Editing an antibody Fv against a high-potential iron-sulfur protein

The target is a high-potential iron-sulfur protein from Burkholderiales: MENKRRIVIKALSAAGAVSAVGLSPAARAQTTQKVDPKDPQATSLGYVDDTKQADKKRFPKHEPAQMCSNCQFYQTASEKNKIAPCTIFANKGVAAGGWCSAWAKKAG

The starting binder is an antibody Fv: VH: QVQLVQSGAEVKKPGSSVKVSCKASGYTYTKYIISWVRQAPGQGLEYLGYILPASEFTNYNDKFKGRVTITADKSTSTAYMELSSLRSEDTAVYYCARLLPSGLGNGADVWGQGTMVTVSS VL: DVVMTQSPLSLPVTLGQPASISCRSSQSLVSSDGDNYLYWFQQRPGQSPRRLIYKASNRDSGVPDRFSGSGSGTDFTLKISRVEAEDVGVYYCMQFFNLPLTFGQGTKLEIK

Predicted structure:
Amino acid sequence: MENKRRIVIKALSAAGAVSAVGLSPAARAQTTQKVDPKDPQATSLGYVDDTKQADKKRFPKHEPAQMCSNCQFYQTASEKNKIAPCTIFANKGVAAGGWCSAWAKKAG
Amino acid sequence: QVQLVQSGAEVKKPGSSVKVSCKASGYTYTKYIISWVRQAPGQGLEYLGYILPASEFTNYNDKFKGRVTITADKSTSTAYMELSSLRSEDTAVYYCARLLPSGLGNGADVWGQGTMVTVSS
Amino acid sequence: DVVMTQSPLSLPVTLGQPASISCRSSQSLVSSDGDNYLYWFQQRPGQSPRRLIYKASNRDSGVPDRFSGSGSGTDFTLKISRVEAEDVGVYYCMQFFNLPLTFGQGTKLEIK
């Protein structure tokens, strides 16, 4: 009946994800919703899609070699198109070359 | 079975430091942050800071002007909060609480029992 | 810092009657995912805070269904449909939208 917005099936790139809408979806594709770097929660942790763009003034312990792909919280086995779920962001997708201040070196 | 158990009450003199421990059990310690919140007698709740034990990343409330230091020991699943240069205004119950770092999860779902710190001459 | 304002600060209630507590934030707590990063806690006399409601409207496990949360953006409400003696205590709202975490002043619920 009404013009309801469906959850986006998948529109994924390192630079931009399309967010789910709050309406009832009729069907669901299994996609990893990308973290929006402009959300305050992502901003508070300093998340960037490219580690070279990290704010070193706010986060002086950042090093360019630190990135999501070598982070403990990055779920490498679920990576698709250089995006994988991150437990810090409630399994929302992060860019493999990205970074945030919760970065922890992957064991082994 | 998730528990946060804190160290016992302390009485301190102004100018000294106090270090409160918070031992976690019943969950994967490295997946959550441990935050610290205090409550002065008859007053509300006030955030001090948090630590993510996996990376040792910390966030501090600037109100405390660097007097707060939060650390973690992954081998014992224990976080510590140290408050230095104590004043009588620091008399409070100090709580640790478990939560996710981004606020995207279920924030502050488990609290320790509290540690009374009394600062008096 | 995000300022959280609760009202009333004192709430005397007759047993079995409803209670309602308001919480207002100085800025919107809704993120792009549509969730509101607003949380409600109960602190019974002499006890640690206990979470009741997370993300504005989700009741925590083990919390009686007489507790409900509602609201979005800057205005939030905690309701108790029928107050029981065990509900005595102080209720706090908290935001985890931005750091530092900030709390409302608390609402002391008493049986009159």

Binder residues carry H: or L: for the heavy or light chain, and target residues have no prefix. Numbering is sequential along each chain.

The site has a largely nonpolar side, covered by the heavy chain, and a more polar side, covered by the light chain. CDR-H2 lies against F59, F73, S101 and A102, while CDR-H3 follows the loop from I88 to A90. CDR-L1 meets D39, Q41 and K92, and CDR-L3 rests on P40 in a helix. All structures and binding effects here are computed estimates that would need checking by experiment.

1. Bearing H:F57A and H:S102Y, the binder is predicted to bind about as strongly as the starting design, which remains the running best. Alanine gives up the ring's packing on F59 and S101. At H:102, serine touched F89 and hydrogen bonded to the I88 backbone; in a shifted pose, tyrosine lies against Q41 and L45 and makes backbone hydrogen bonds with I88 and A90. A gain in one loop may offset a loss in the other.

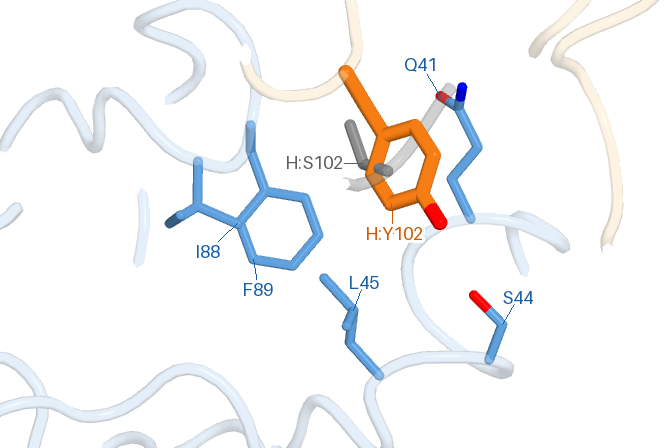
H:S102Y near Q41, L45, I88 and F89, with the old side chain gray, the new one orange and target residues blue. Dashes in these pictures mark polar contacts in a single prediction; some don't hold up in repeat predictions, and the text doesn't count them.

2. Against the target, the H:F57V and L:S31N variant is predicted to perform far better than the running best, and both edits are carried forward. Valine trades F59 for A102 while keeping S101. The pose shifts, H:S55 gains a hydrogen bond to the A102 backbone, and L:N98 reaches P40, though the L:S32 backbone releases D39. L:N31, like the serine before it, only grazes the target. The compact valine may let CDR-H2 settle better, but neither edit is tested alone.

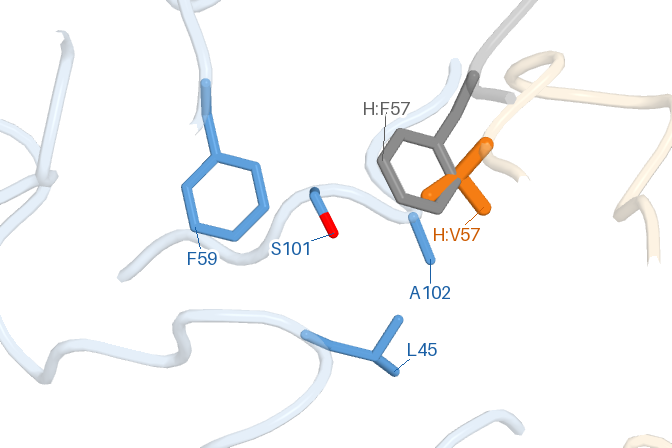
H:F57V beside L45, F59, S101 and A102.

3. Once L:S32D and L:N98G are introduced, the binder is expected to bind far more loosely. The serine's hydrogen bond to D39 gives way to a carboxylate near D36, where repulsion is likely. Glycine surrenders most of the contact with P40, and H:L104 and L:Y37 come off Q41.

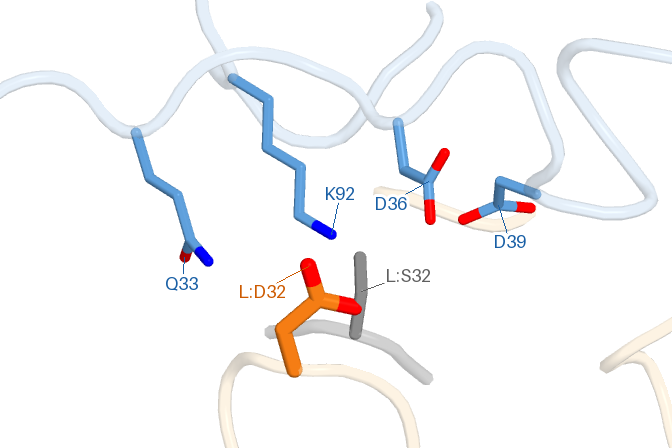
L:S32D among Q33, D36, D39 and K92.

4. With H:S55M and H:P101F, predicted binding is much weaker. H:S55 sat against A102 and hydrogen bonded to its backbone, while H:P101 only brushed T87 and I88. The variant cannot be placed reliably, so its contacts are unknown. Losing the hydroxyl, adding bulk and removing proline's restraint on the loop are all possible causes.

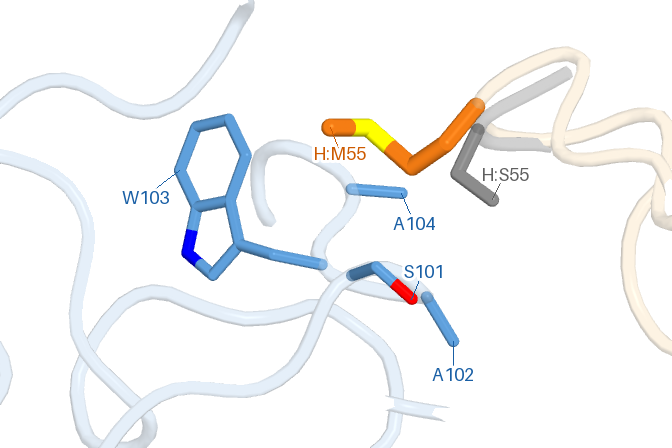
H:S55M laid onto the earlier design's pose, beside S101, A102, W103 and A104.

5. The H:S102F and L:F96Y design performs better than the running best in the prediction, and takes its place. The serine had only slight contact with T87 and A90, whereas phenylalanine reaches L45 as the pose shifts and H:L104 leaves Q41. L:96 skims Q41 with either ring. Covering the nonpolar leucine is the likelier benefit, although the edits are not separated.

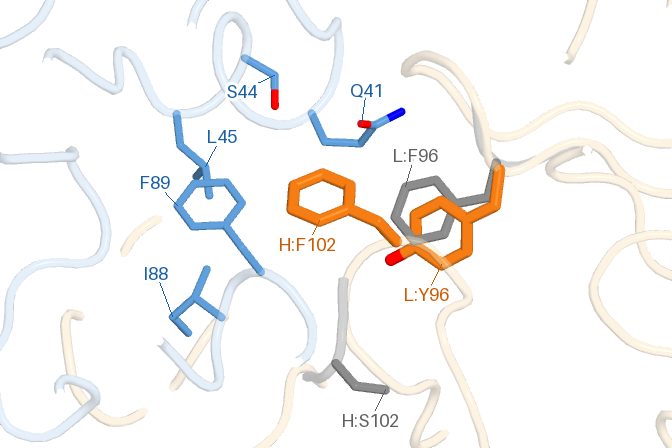
H:S102F and L:F96Y near Q41, S44 and L45, with the old binder laid onto the new pose.

6. Once L:D33Q and L:N98L are in place, the modelled binding is far looser. Glutamine still lies against K92 and also touches Q33, but a neutral hydrogen bond replaces the salt bridge. Leucine keeps the contact with P40. The pose moves, breaking hydrogen bonds that the running best now makes from L:N31 to D39 and Q41 and from L:Y37 to K92. That wider disruption may matter more than the charge alone.

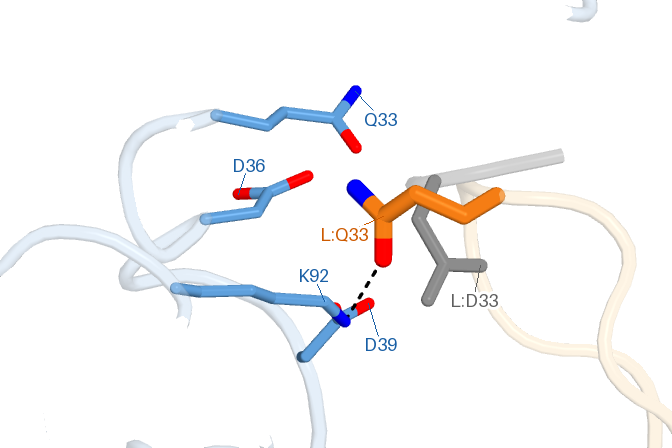
L:D33Q with Q33, D36, D39 and K92.

7. Bearing H:S55L and L:S32H, the binder is predicted to bind far less strongly. The serines made hydrogen bonds to the A102 backbone and to D39, respectively. No trustworthy pose emerges for the variant, so it is only an inference that these positions suit a small hydroxyl better than a larger side chain.

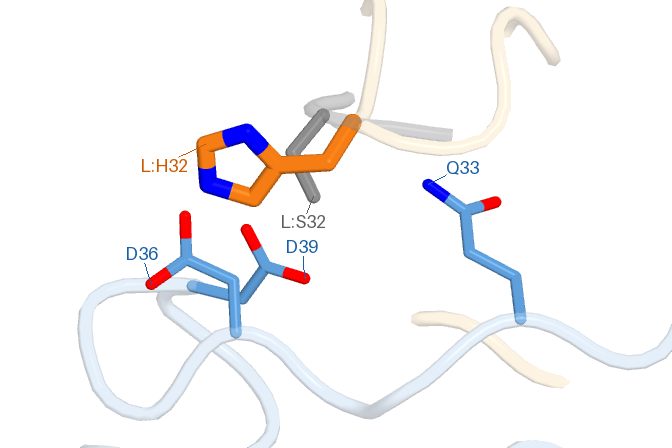
L:S32H laid onto the earlier design's pose, near Q33, D36 and D39.

8. The H:F102T and L:N31Y variant is computed to fare far worse than the running best. In a shifted pose, threonine contacts I88 and bonds to its backbone, but the ring's packing on L45 is gone. Tyrosine leans on D39 and K92 without reproducing the asparagine's hydrogen bonds to D39 and Q41. The new contacts appear to be poor substitutes for the old.

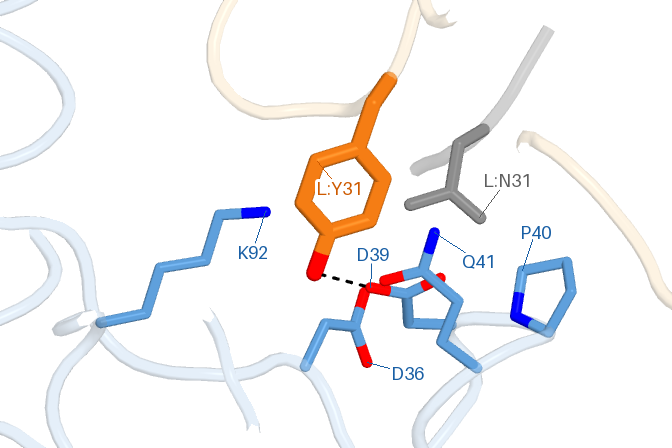
L:N31Y beside D39, P40, Q41 and K92.

9. After L:Y37E and L:F97V, the binder is expected to hold the target much more loosely. Tyrosine lay against Q41 and bonded to K92; glutamate finds no lasting partner, even though its charge complements the lysine. Valine scarcely reaches P40 and loses the backbone hydrogen bond to Q41. As the pose shifts, L:N31 loses its hydrogen bonds and L:N98 leaves P40, suggesting that one or both rings help seat the light chain.

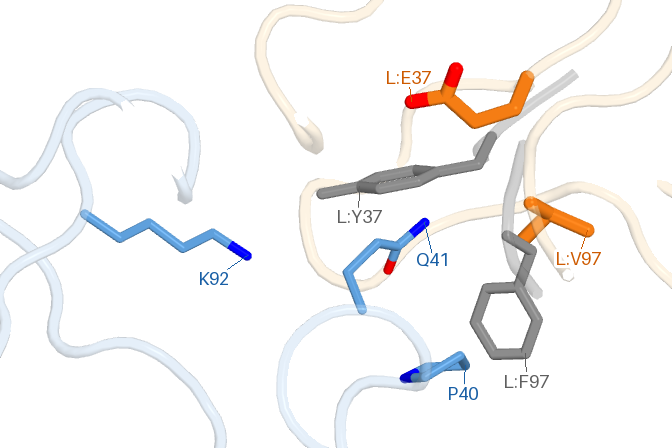
L:F97V and L:Y37E with P40, Q41 and K92.

10. Carrying H:I33F and H:G103F, the binder is predicted to bind more strongly, and this design becomes the running best. Neither old residue had a steady contact. With a shift in pose, H:F33 now rests on I88, and H:F103 fits against Q41, F89 and A90. Both rings plausibly help by covering nonpolar surface along the same target loop.

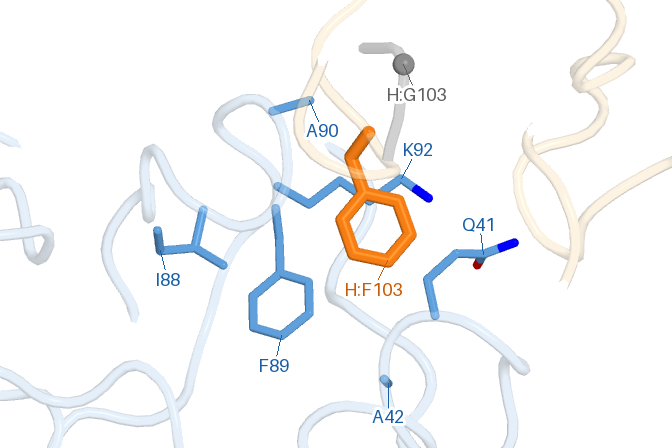
H:G103F near Q41, F89 and A90, with the old binder laid onto the new pose.

11. The H:F103G and L:N31S design is predicted to perform worse than the running best. Both edits restore starting residues. Glycine retains only a faint contact with A90, and the shorter serine no longer hydrogen bonds to D39 and Q41. A new backbone hydrogen bond between H:F102 and I88 apparently cannot make up the difference.

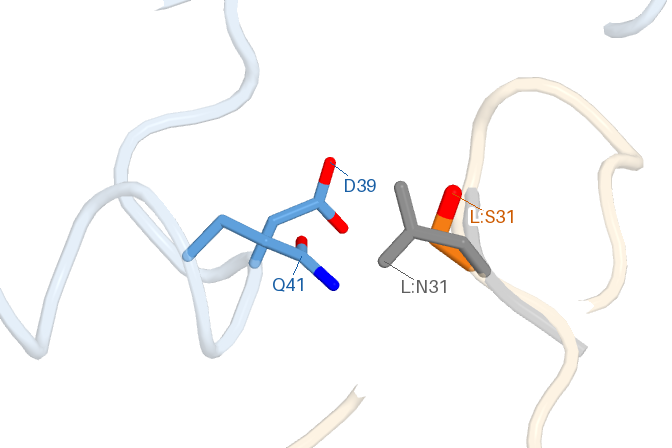
L:N31S beside D39 and Q41, with the old binder laid onto the new pose.

12. Once H:K31F and H:V57S are made, computed binding is far looser. H:31 lies against F73 as either lysine or phenylalanine. Serine exchanges the valine's packing on S101 and A102 for a hydrogen bond to the S101 backbone, and H:S55 picks up A104. Losing nonpolar contact at H:57 may be costly, but these modest changes do not explain so large a drop.

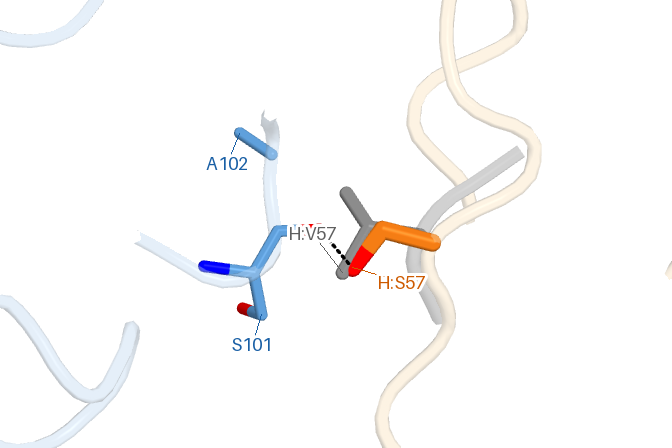
H:V57S beside S101 and A102, with the old binder laid onto the new pose.

13. With L:N31G and L:D33G, the binder is expected to bind less strongly. Neither glycine keeps hold of the target, so the asparagine's hydrogen bonds to D39 and Q41 and the aspartate's salt bridge to K92 disappear. L:F97 also loses its backbone bond to Q41, and L:N98 leaves P40. New contacts from L:S32 to D36 and from L:Y96 to Q41 may cushion the loss.

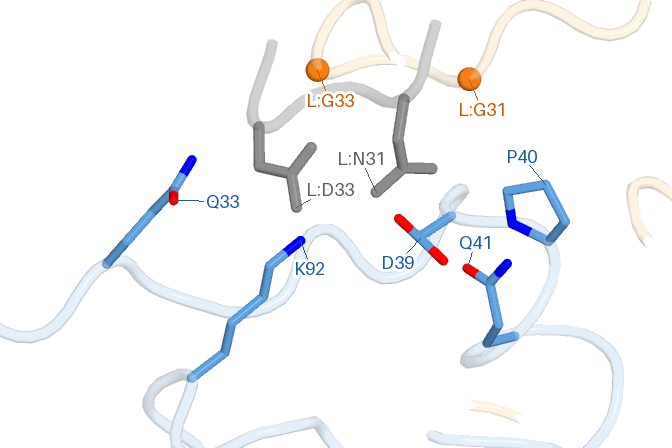
L:N31G and L:D33G with D39, Q41 and K92.

14. Against the target, the H:K31N and L:S32D variant is modelled as far worse than the running best. Asparagine preserves the contact with F73 and adds a hydrogen bond to Q72. Aspartate replaces the serine's bond to D39 with a negative charge close to D36 and D39, while L:D33 and L:Y37 lose packing on K92 and Q41, respectively. Both designs containing L:S32D fall sharply, which points to repulsion, though each includes another edit.

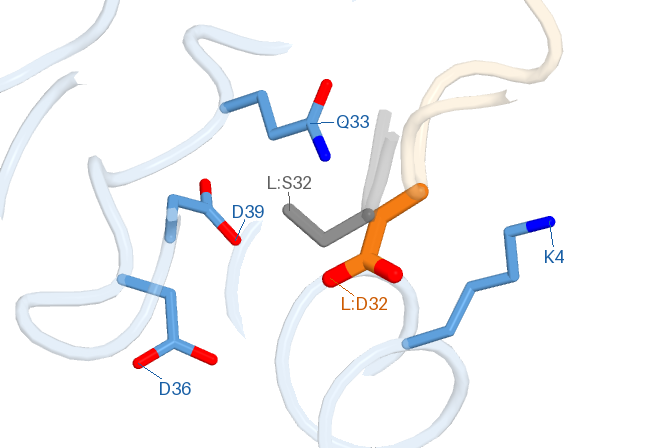
L:S32D near K4, Q33, D36 and D39.

15. Once H:A54T and H:L104F are introduced, the binder is predicted to bind more loosely. Threonine keeps the alanine's contact with F73 and adds Q72. Where leucine had no stable contact, phenylalanine meets D39, Q41, F89 and K92, and L:N31 loses its bond to Q41. The ring may shield charged groups from water without offering them a partner, but the contacts alone do not settle the cause.

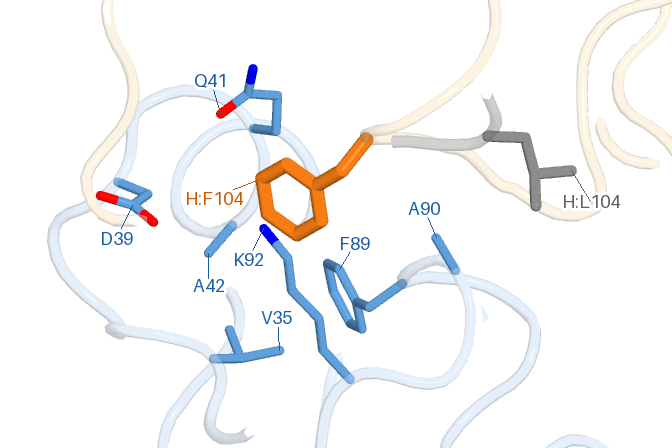
H:L104F among D39, Q41, F89 and K92, with the old binder laid onto the new pose.

16. Bearing L:N31G and L:F97V, the binder has much weaker predicted binding. The pose shifts, glycine forfeits the hydrogen bonds to D39 and Q41, and valine loses both the close packing on P40 and the backbone bond to Q41. As in design 9, a small branched side chain seems unable to replace an aromatic face against the proline.

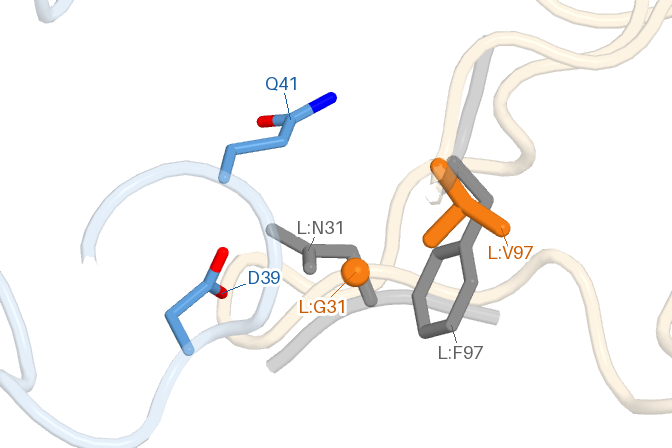
L:F97V and L:N31G near D39 and Q41, with the old binder laid onto the new pose.

17. The H:L104G and L:L99H variant is predicted to perform on par with the running best, which is retained. Neither leucine had much contact: H:104 goes from no steady partner to grazing A90, and L:99 loses a slight touch on S44. H:F103 gains L45 while L:N31 loses its bond to Q41. Both leucines look dispensable.

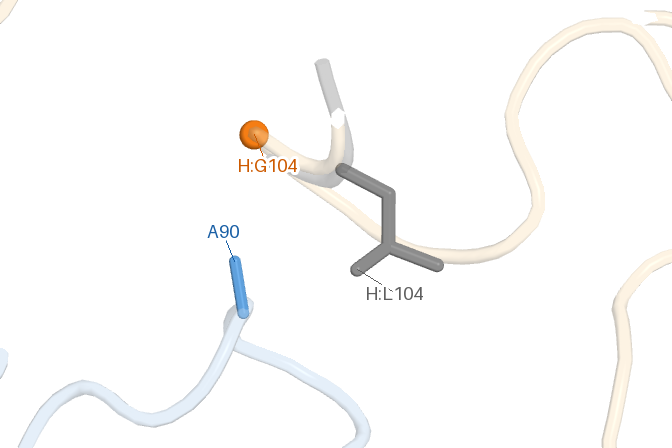
H:L104G beside A90, with the old binder laid onto the new pose.

The best overall is design 10, which carries H:I33F, H:F57V, H:S102F, H:G103F, L:S31N and L:F96Y and is predicted to bind far better than the start: VH: QVQLVQSGAEVKKPGSSVKVSCKASGYTYTKYFISWVRQAPGQGLEYLGYILPASEVTNYNDKFKGRVTITADKSTSTAYMELSSLRSEDTAVYYCARLLPFFLGNGADVWGQGTMVTVSS VL: DVVMTQSPLSLPVTLGQPASISCRSSQSLVNSDGDNYLYWFQQRPGQSPRRLIYKASNRDSGVPDRFSGSGSGTDFTLKISRVEAEDVGVYYCMQYFNLPLTFGQGTKLEIK

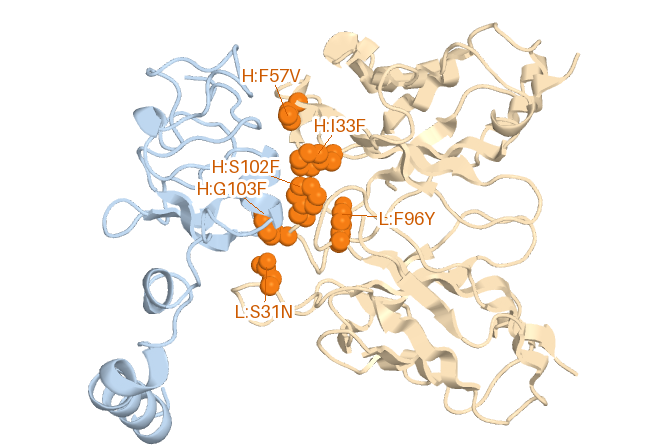
The final complex, with the target pale blue, the binder pale orange and side chains that differ from the start as orange spheres.

Because the edits come in pairs, preferences at single positions remain inferences. On the heavy chain, the predictions favor phenylalanine at H:33 against I88, at H:103 against Q41, F89 and A90, and at H:102, whose ring first meets L45 and finally rests on Q41. They favor a compact CDR-H2, with valine at H:57 against S101 and A102 and serine at H:55 bonding to the A102 backbone, while H:K31, H:L52 and H:A54 cover F73.

On the light chain, they favor matched polar groups: an amide at L:31 for D39 and Q41, a small hydroxyl at L:32 for D39, and a carboxylate at L:33 for K92. Alongside these, aromatic L:Y37 spans Q41 and K92, and aromatic L:F97 covers P40 together with L:N98. The predictions disfavor negative charge at L:32, bulk at H:55, and removal of the rings at L:37 and L:97. They also give no reason to push a ring from H:104 toward D39 and K92, where added contact comes with weaker modelled binding.